# Fitting an antibody to a Roseivirga helix-turn-helix protein

A lone tryptophan marks the helix at this site on a helix-turn-helix domain-containing protein from Roseivirga. Beyond it come acidic side chains, a loop and arginine-bearing strands. Every structure here is computed, and every binding outcome is inferred from those structures without measurement.

Target sequence: MSKHNSNLNLQIIPEEQFNSRIDKIEGTLSELLEFVKHINKASVIPNMLTSDQVMEALNIKRWKFDQLIADGELEYIRKGRKIYVPEASIKQYFGIK

Starting antibody Fv: VH: EVKLLESGPGLVQPSQTLSLTCTVSGFSLTSHAVSWVRQPPGKGLEWIAAIAGSGRKNYNSALKSRLSINRDTSKSQVFLKMNSLQTEDTAIYFCTRLGGDEPGDYWGPGTMVTVSS VL: DIQMTQSPPSLSASLGDKVTITCQASQDIDTFLAWYQQKPGKAPRQLIRYASTLELGTPSRFSGSGSGRDFSFSISNVASEDIASYYCLQYYPPKTFGAGTKLEIK

Numbering is sequential along each chain. Antibody residues are marked heavy or light, and all others belong to the target. Each variant is built on, and compared with, the best design so far, called the incumbent.

## Light D28->E and light Y91->E

This variant and the starting design are predicted to bind about equally: true or false?

False; the variant is predicted to bind better. In CDR-L1, the longer light E28 keeps its backbone hydrogen bond to R78 and now lies against that arginine, but gives up the R81 salt bridge. Light E91 only grazes A70, where tyrosine rested. Light D30 gains a salt bridge with R78, and heavy D101 no longer crowds the like-charged D66. These shifts may explain the gain, and both mutations carry forward.

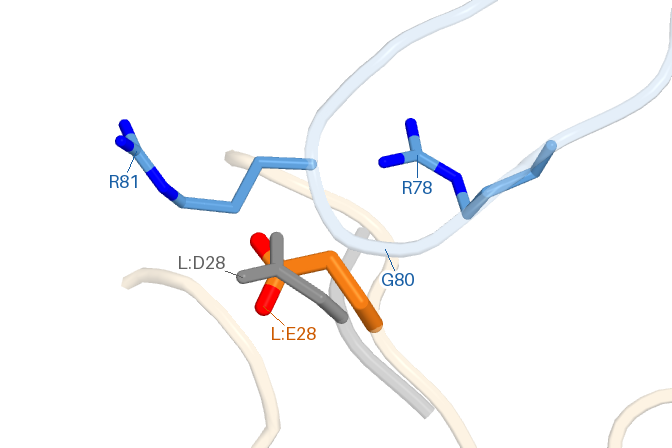
Light D28->E beside target R78, G80 and R81, with the old side chain gray, the new one orange and target residues blue. Each close-up shows one of several predicted models, with close polar atoms joined by dashes; the text goes by what most predictions agree on, which may be fewer bonds.

## Light F32->R and light Y92->E

Is this variant predicted to bind more strongly?

No, it appears to bind more weakly. Light R32 forms a salt bridge with D66 but sits near the positive R62 and R78. Light E92 pairs with R78, yet loses the tyrosine's packing against I69, Y76 and I83, and light P93 loses its backbone hydrogen bond to Y76. The new charge pairs seem a poor trade for aromatic packing.

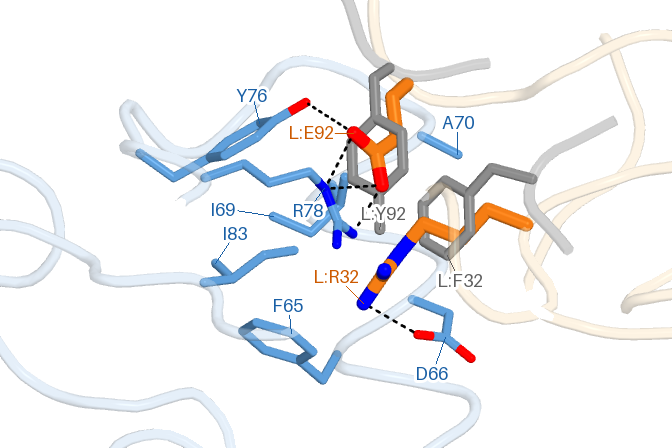
Light F32->R and light Y92->E among target D66, I69, Y76, R78 and I83.

## Heavy A52->M and heavy R56->K

How does this pair look for binding?

Very poor; predicted binding deteriorates sharply, and no reliable pose emerges. In the incumbent's CDR-H2, heavy A52 nestles against E73, while heavy R56 bonds to the G72 backbone and forms a salt bridge with E75. Methionine may be too bulky, or lysine unable to reproduce arginine's bonding, but neither idea can be checked without a pose.

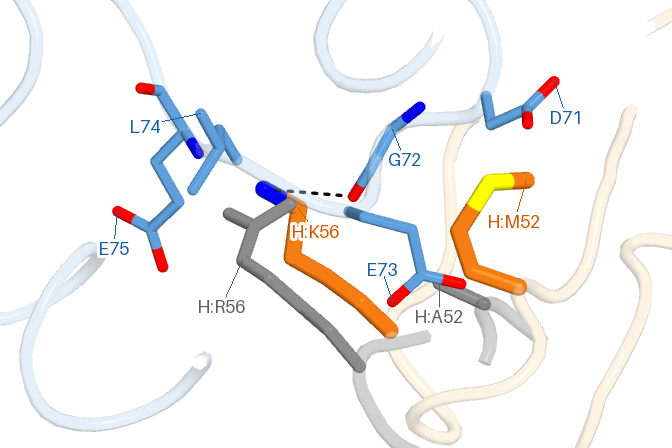
Heavy A52->M and heavy R56->K near target G72, E73 and E75.

## Light D30->W and light E91->F

Does this variant hold the target more tightly?

Seemingly not; its predicted grip loosens. Light W30 lies against R81 and I83, and light F91 restores packing with A70. However, the salt bridge from light D30 to R78 is gone, and light Y92 also loses hold of R78. Polar contact with that arginine may be worth more than the added rings.

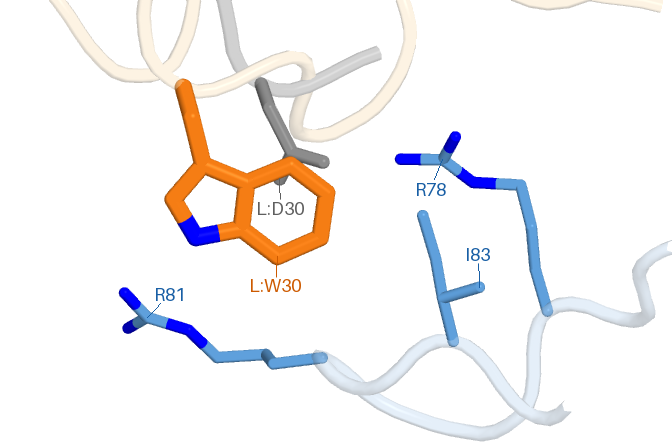
Light D30->W beside target R78, R81 and I83.

## Heavy A33->Q and heavy G53->Y

True or false: this variant should bind about as well as the incumbent?

False; it is predicted to bind far worse, and the complex cannot be modelled with confidence. In the incumbent, heavy A33 rests against D71 and the backbone of heavy G53 bonds to E73. Both residues are tiny, so crowding is plausible, though unconfirmed.

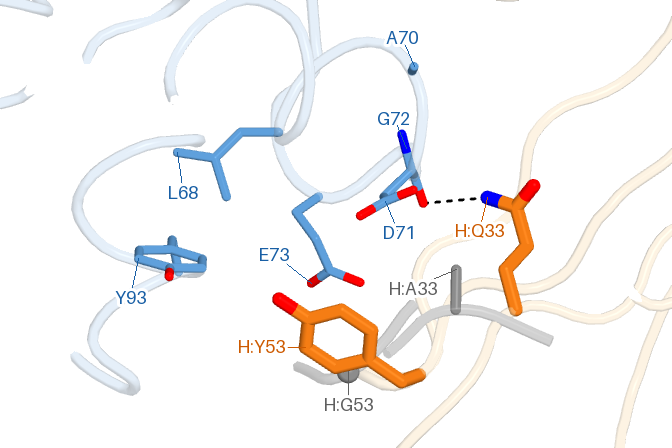
Heavy A33->Q and heavy G53->Y near target D71, G72 and E73.

## Heavy D101->S and heavy P103->D

Is stronger binding predicted with these CDR-H3 mutations?

Yes, the variant appears to bind more strongly. Heavy S101 keeps the aspartate's contact with the tryptophan, W63, and adds a backbone hydrogen bond to Q67. Heavy E102 now meets W63 too. Heavy position 103 makes no lasting contact before or after, so any effect there is probably indirect. A neutral serine may suit a helix carrying D66, though the credit cannot be divided. Both mutations join the incumbent.

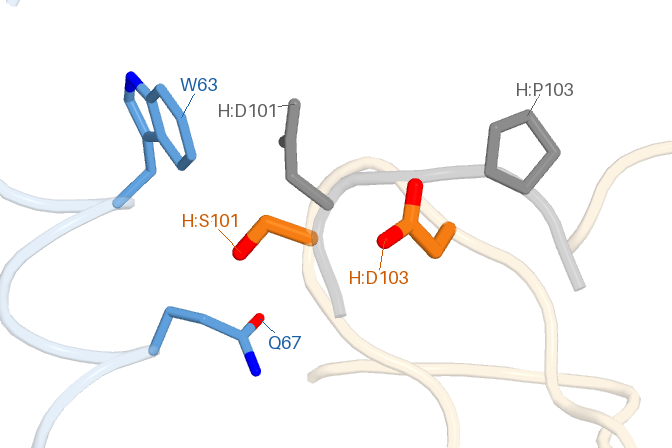
Heavy D101->S and heavy P103->D with target W63 and Q67.

## Heavy S54->F and heavy R56->S

What is the outlook for binding here?

Bleak; predicted binding falls a long way. Heavy F54 keeps the backbone hydrogen bond to E73 and reaches target Y93, but lacks serine's hydroxyl for bonding to E73. Heavy S56 merely brushes the loop, giving up arginine's bonds to G72 and E75. This acidic loop probably needs the polar partners it has lost.

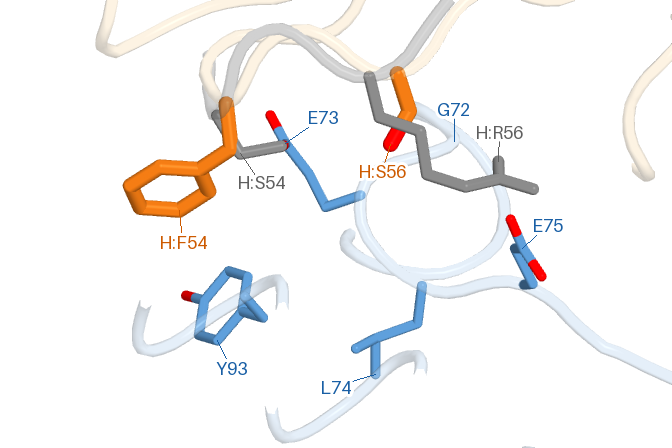
Heavy S54->F and heavy R56->S beside target G72, E73, E75 and Y93.

## Heavy S101->D and light P93->D

Do these aspartates tighten the hold?

Seemingly not; the modelled grip loosens greatly. Heavy D101 bonds to Q67 through its side chain instead of its backbone and leaves W63. Light D93 keeps the backbone bond to Y76 but loses proline's packing against A70. The salt bridge from heavy R56 to E75 also disappears. Extra negative charge may sit badly against this acidic stretch.

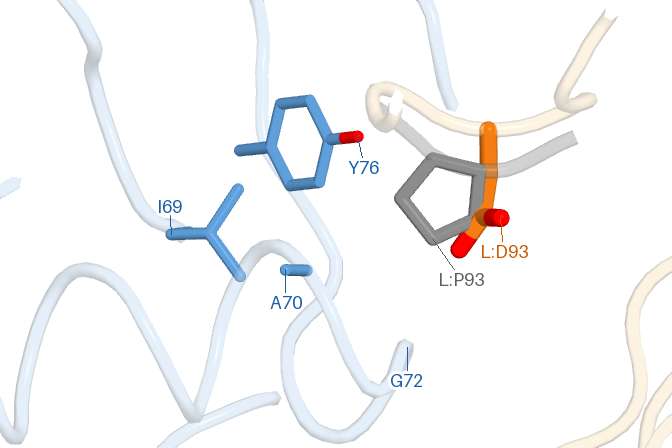
Light P93->D near target I69, A70, G72 and Y76.

## Heavy S54->T and heavy E102->L

This variant and the incumbent are expected to bind about equally: true or false?

True, the predictions are about level. Heavy T54 preserves serine's backbone and side-chain bonding to E73 and adds contact with target Y93. Heavy L102 leans on W63 as glutamate did. The main contacts survive, which may explain the tie, and the incumbent stays.

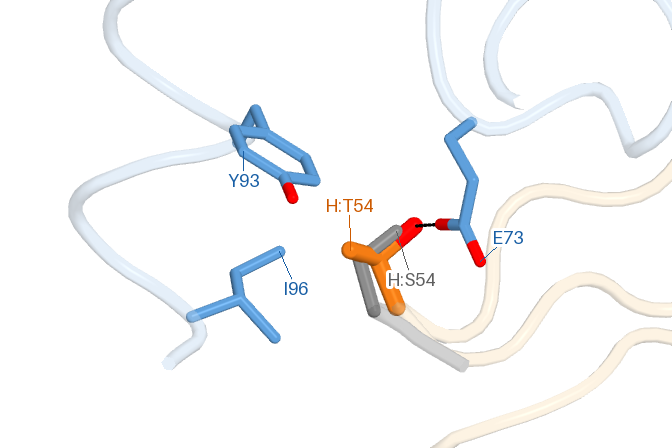
Heavy S54->T with target E73, Y93 and I96.

## Heavy G53->R and heavy S54->N

Is this variant predicted to be the stronger binder?

No, it appears far weaker. Heavy R53 gains a salt bridge with E73 but approaches the positive K64, and heavy N54 bonds to the backbone of E73. Neither keeps its own backbone hydrogen bond to E73. A new salt bridge apparently cannot replace the close fit of glycine and serine.

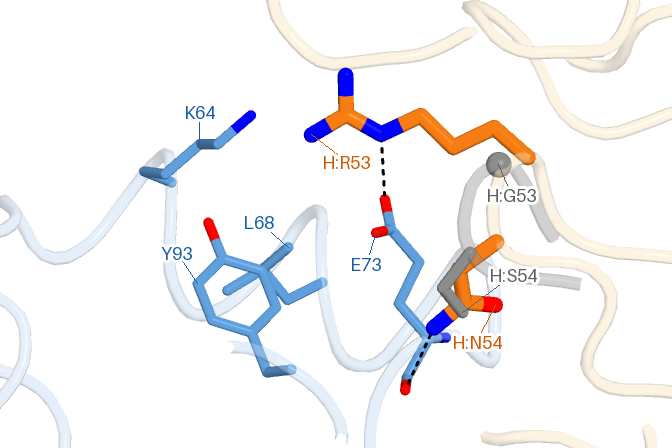
Heavy G53->R and heavy S54->N near target K64, E73 and Y93.

## Heavy A52->R and light Y50->N

How does binding fare with this pair?

Badly; it is predicted to be much weaker, with no trustworthy pose to inspect. In the incumbent, light Y50 only skims D66 and Q67, whereas heavy A52 sits against E73. Together with the methionine variant, this hints that heavy position 52 has little room, even for a complementary charge.

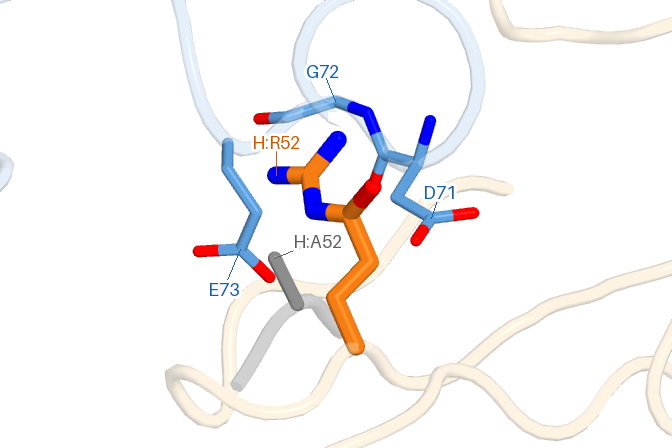
Heavy A52->R near target D71, G72 and E73.

## Heavy A33->Y and light P93->L

Do these larger side chains grip more tightly?

Seemingly not; the predicted grip is much looser. Heavy Y33 still touches D71. Light L93 keeps the backbone bond to Y76 but, like aspartate there, loses contact with A70. Farther away, light D30 loses its R78 salt bridge and heavy E102 leaves W63. Added bulk at either position may unsettle the whole interface.

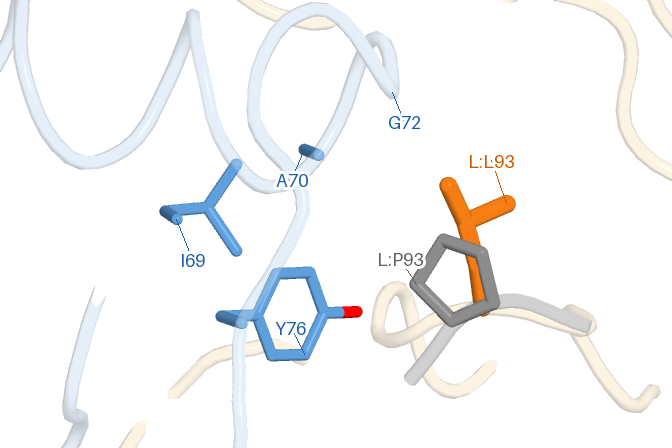
Light P93->L beside target I69, A70, G72 and Y76.

## Heavy G100->R and heavy S101->G

True or false: predicted binding stays about the same?

True. Where glycine scarcely reached Q67, heavy R100 lies against it, hydrogen-bonds to it and forms a salt bridge with D71, albeit near the positive K64. Heavy G101 loses serine's contacts with W63 and Q67, and heavy R56 loses its E75 salt bridge. Gains and losses seem to cancel, and neither mutation is kept.

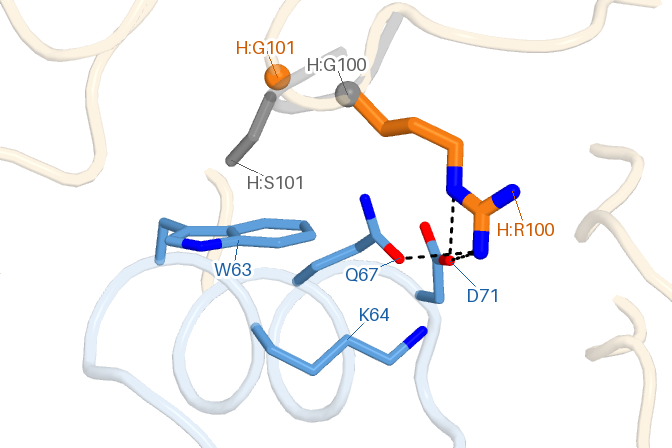
Heavy G100->R and heavy S101->G among target W63, K64, Q67 and D71.

## Heavy S54->T and light Y50->V

Is this variant predicted to bind more strongly?

No, it appears comparable. Heavy T54 again keeps the bonds to E73 and touches target Y93. Light V50 drops the tyrosine's faint contact with D66 and Q67, which suggests that contact contributes little here. The incumbent remains.

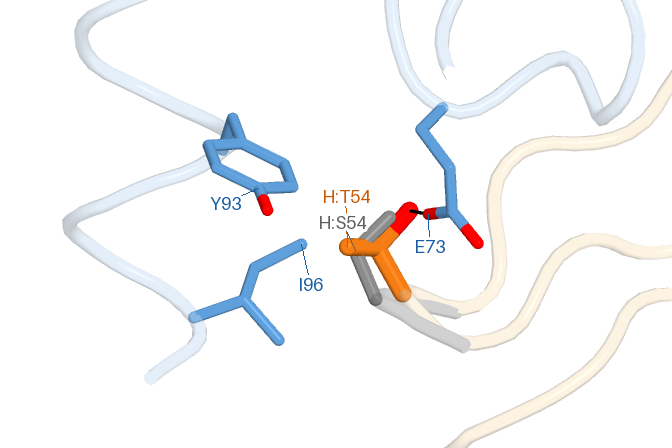
Heavy S54->T alongside target E73, Y93 and I96.

## Heavy G100->I and light F32->L

How do these aliphatic side chains look for binding?

Promising; predicted binding improves. Heavy I100 spreads across D66, Q67 and A70, where glycine offered almost nothing. The smaller light L32 keeps D66 but releases I69 and A70, while light P93 gains contact with I69 and light K95 with A70. Heavy S101 and heavy E102 leave W63. A snugger, uncharged fit along the helix may be the reason, and both mutations carry forward.

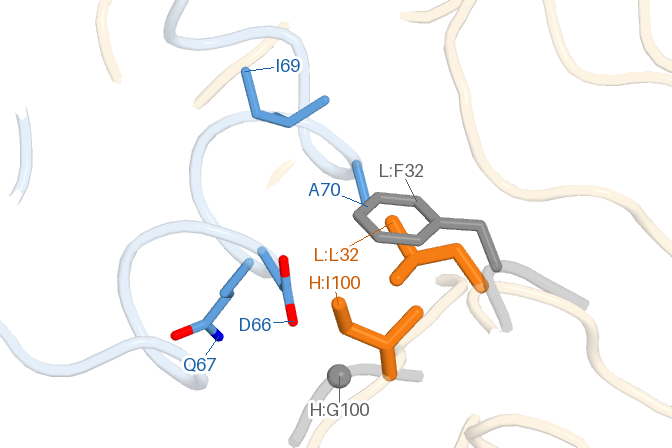
Heavy G100->I and light F32->L against target D66, Q67, I69 and A70.

## Heavy G53->V and light Y92->E

Does this variant hold on more tightly?

Seemingly not; its predicted hold weakens. Heavy V53 retains the backbone bond to E73. Light E92 contacts Y76 and forms a salt bridge with R78, but abandons I69 and I83. As in the earlier light Y92->E variant, light P93 loses its bond to Y76. The repetition points to the missing tyrosine, though valine may contribute.

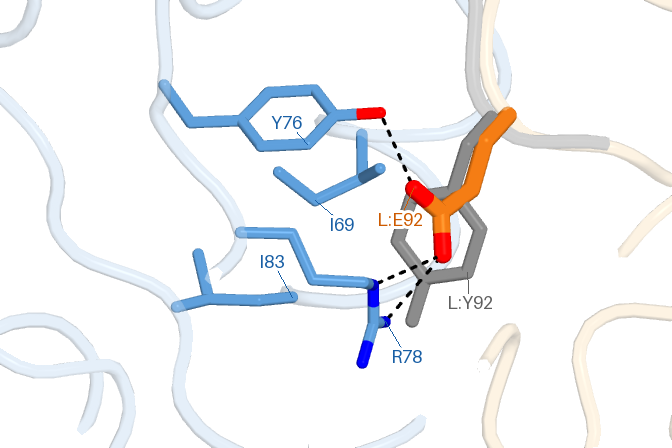
Light Y92->E among target I69, Y76, R78 and I83.

## What does this target want from a binder?

The best design combines heavy G100->I, D101->S and P103->D with light D28->E, F32->L and Y91->E. It is predicted to bind far better than the start, with a confidently modelled interface.

Final sequences: VH: EVKLLESGPGLVQPSQTLSLTCTVSGFSLTSHAVSWVRQPPGKGLEWIAAIAGSGRKNYNSALKSRLSINRDTSKSQVFLKMNSLQTEDTAIYFCTRLGISEDGDYWGPGTMVTVSS VL: DIQMTQSPPSLSASLGDKVTITCQASQEIDTLLAWYQQKPGKAPRQLIRYASTLELGTPSRFSGSGSGRDFSFSISNVASEDIASYYCLQEYPPKTFGAGTKLEIK

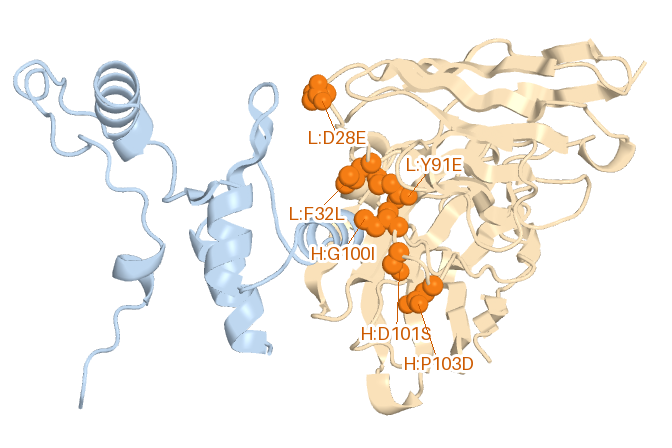
The final complex, with the target pale blue, the antibody pale orange and side chains that differ from the start as orange spheres.

Mutations come in pairs throughout, so single-position preferences remain inferences. Around the acidic D71 to E75 stretch, the predictions favor small residues at heavy 33, 52 and 53, serine or threonine at heavy 54 to bond with E73, and arginine at heavy 56 to reach G72 and E75.

Along the helix, they favor aliphatic packing from heavy I100 and light L32, with light P93 against I69 and A70 and light K95 bonding to the A70 backbone. Contact with W63 appears dispensable. Toward the strands, they favor light Y92 across I69, Y76 and I83, and acidic residues at light 28 and 30 beside R78 and R81.

The predictions argue against adding bulk at heavy 33, 52 or 53, replacing heavy R56 or light P93, and trading close packing or backbone hydrogen bonds for a new salt bridge.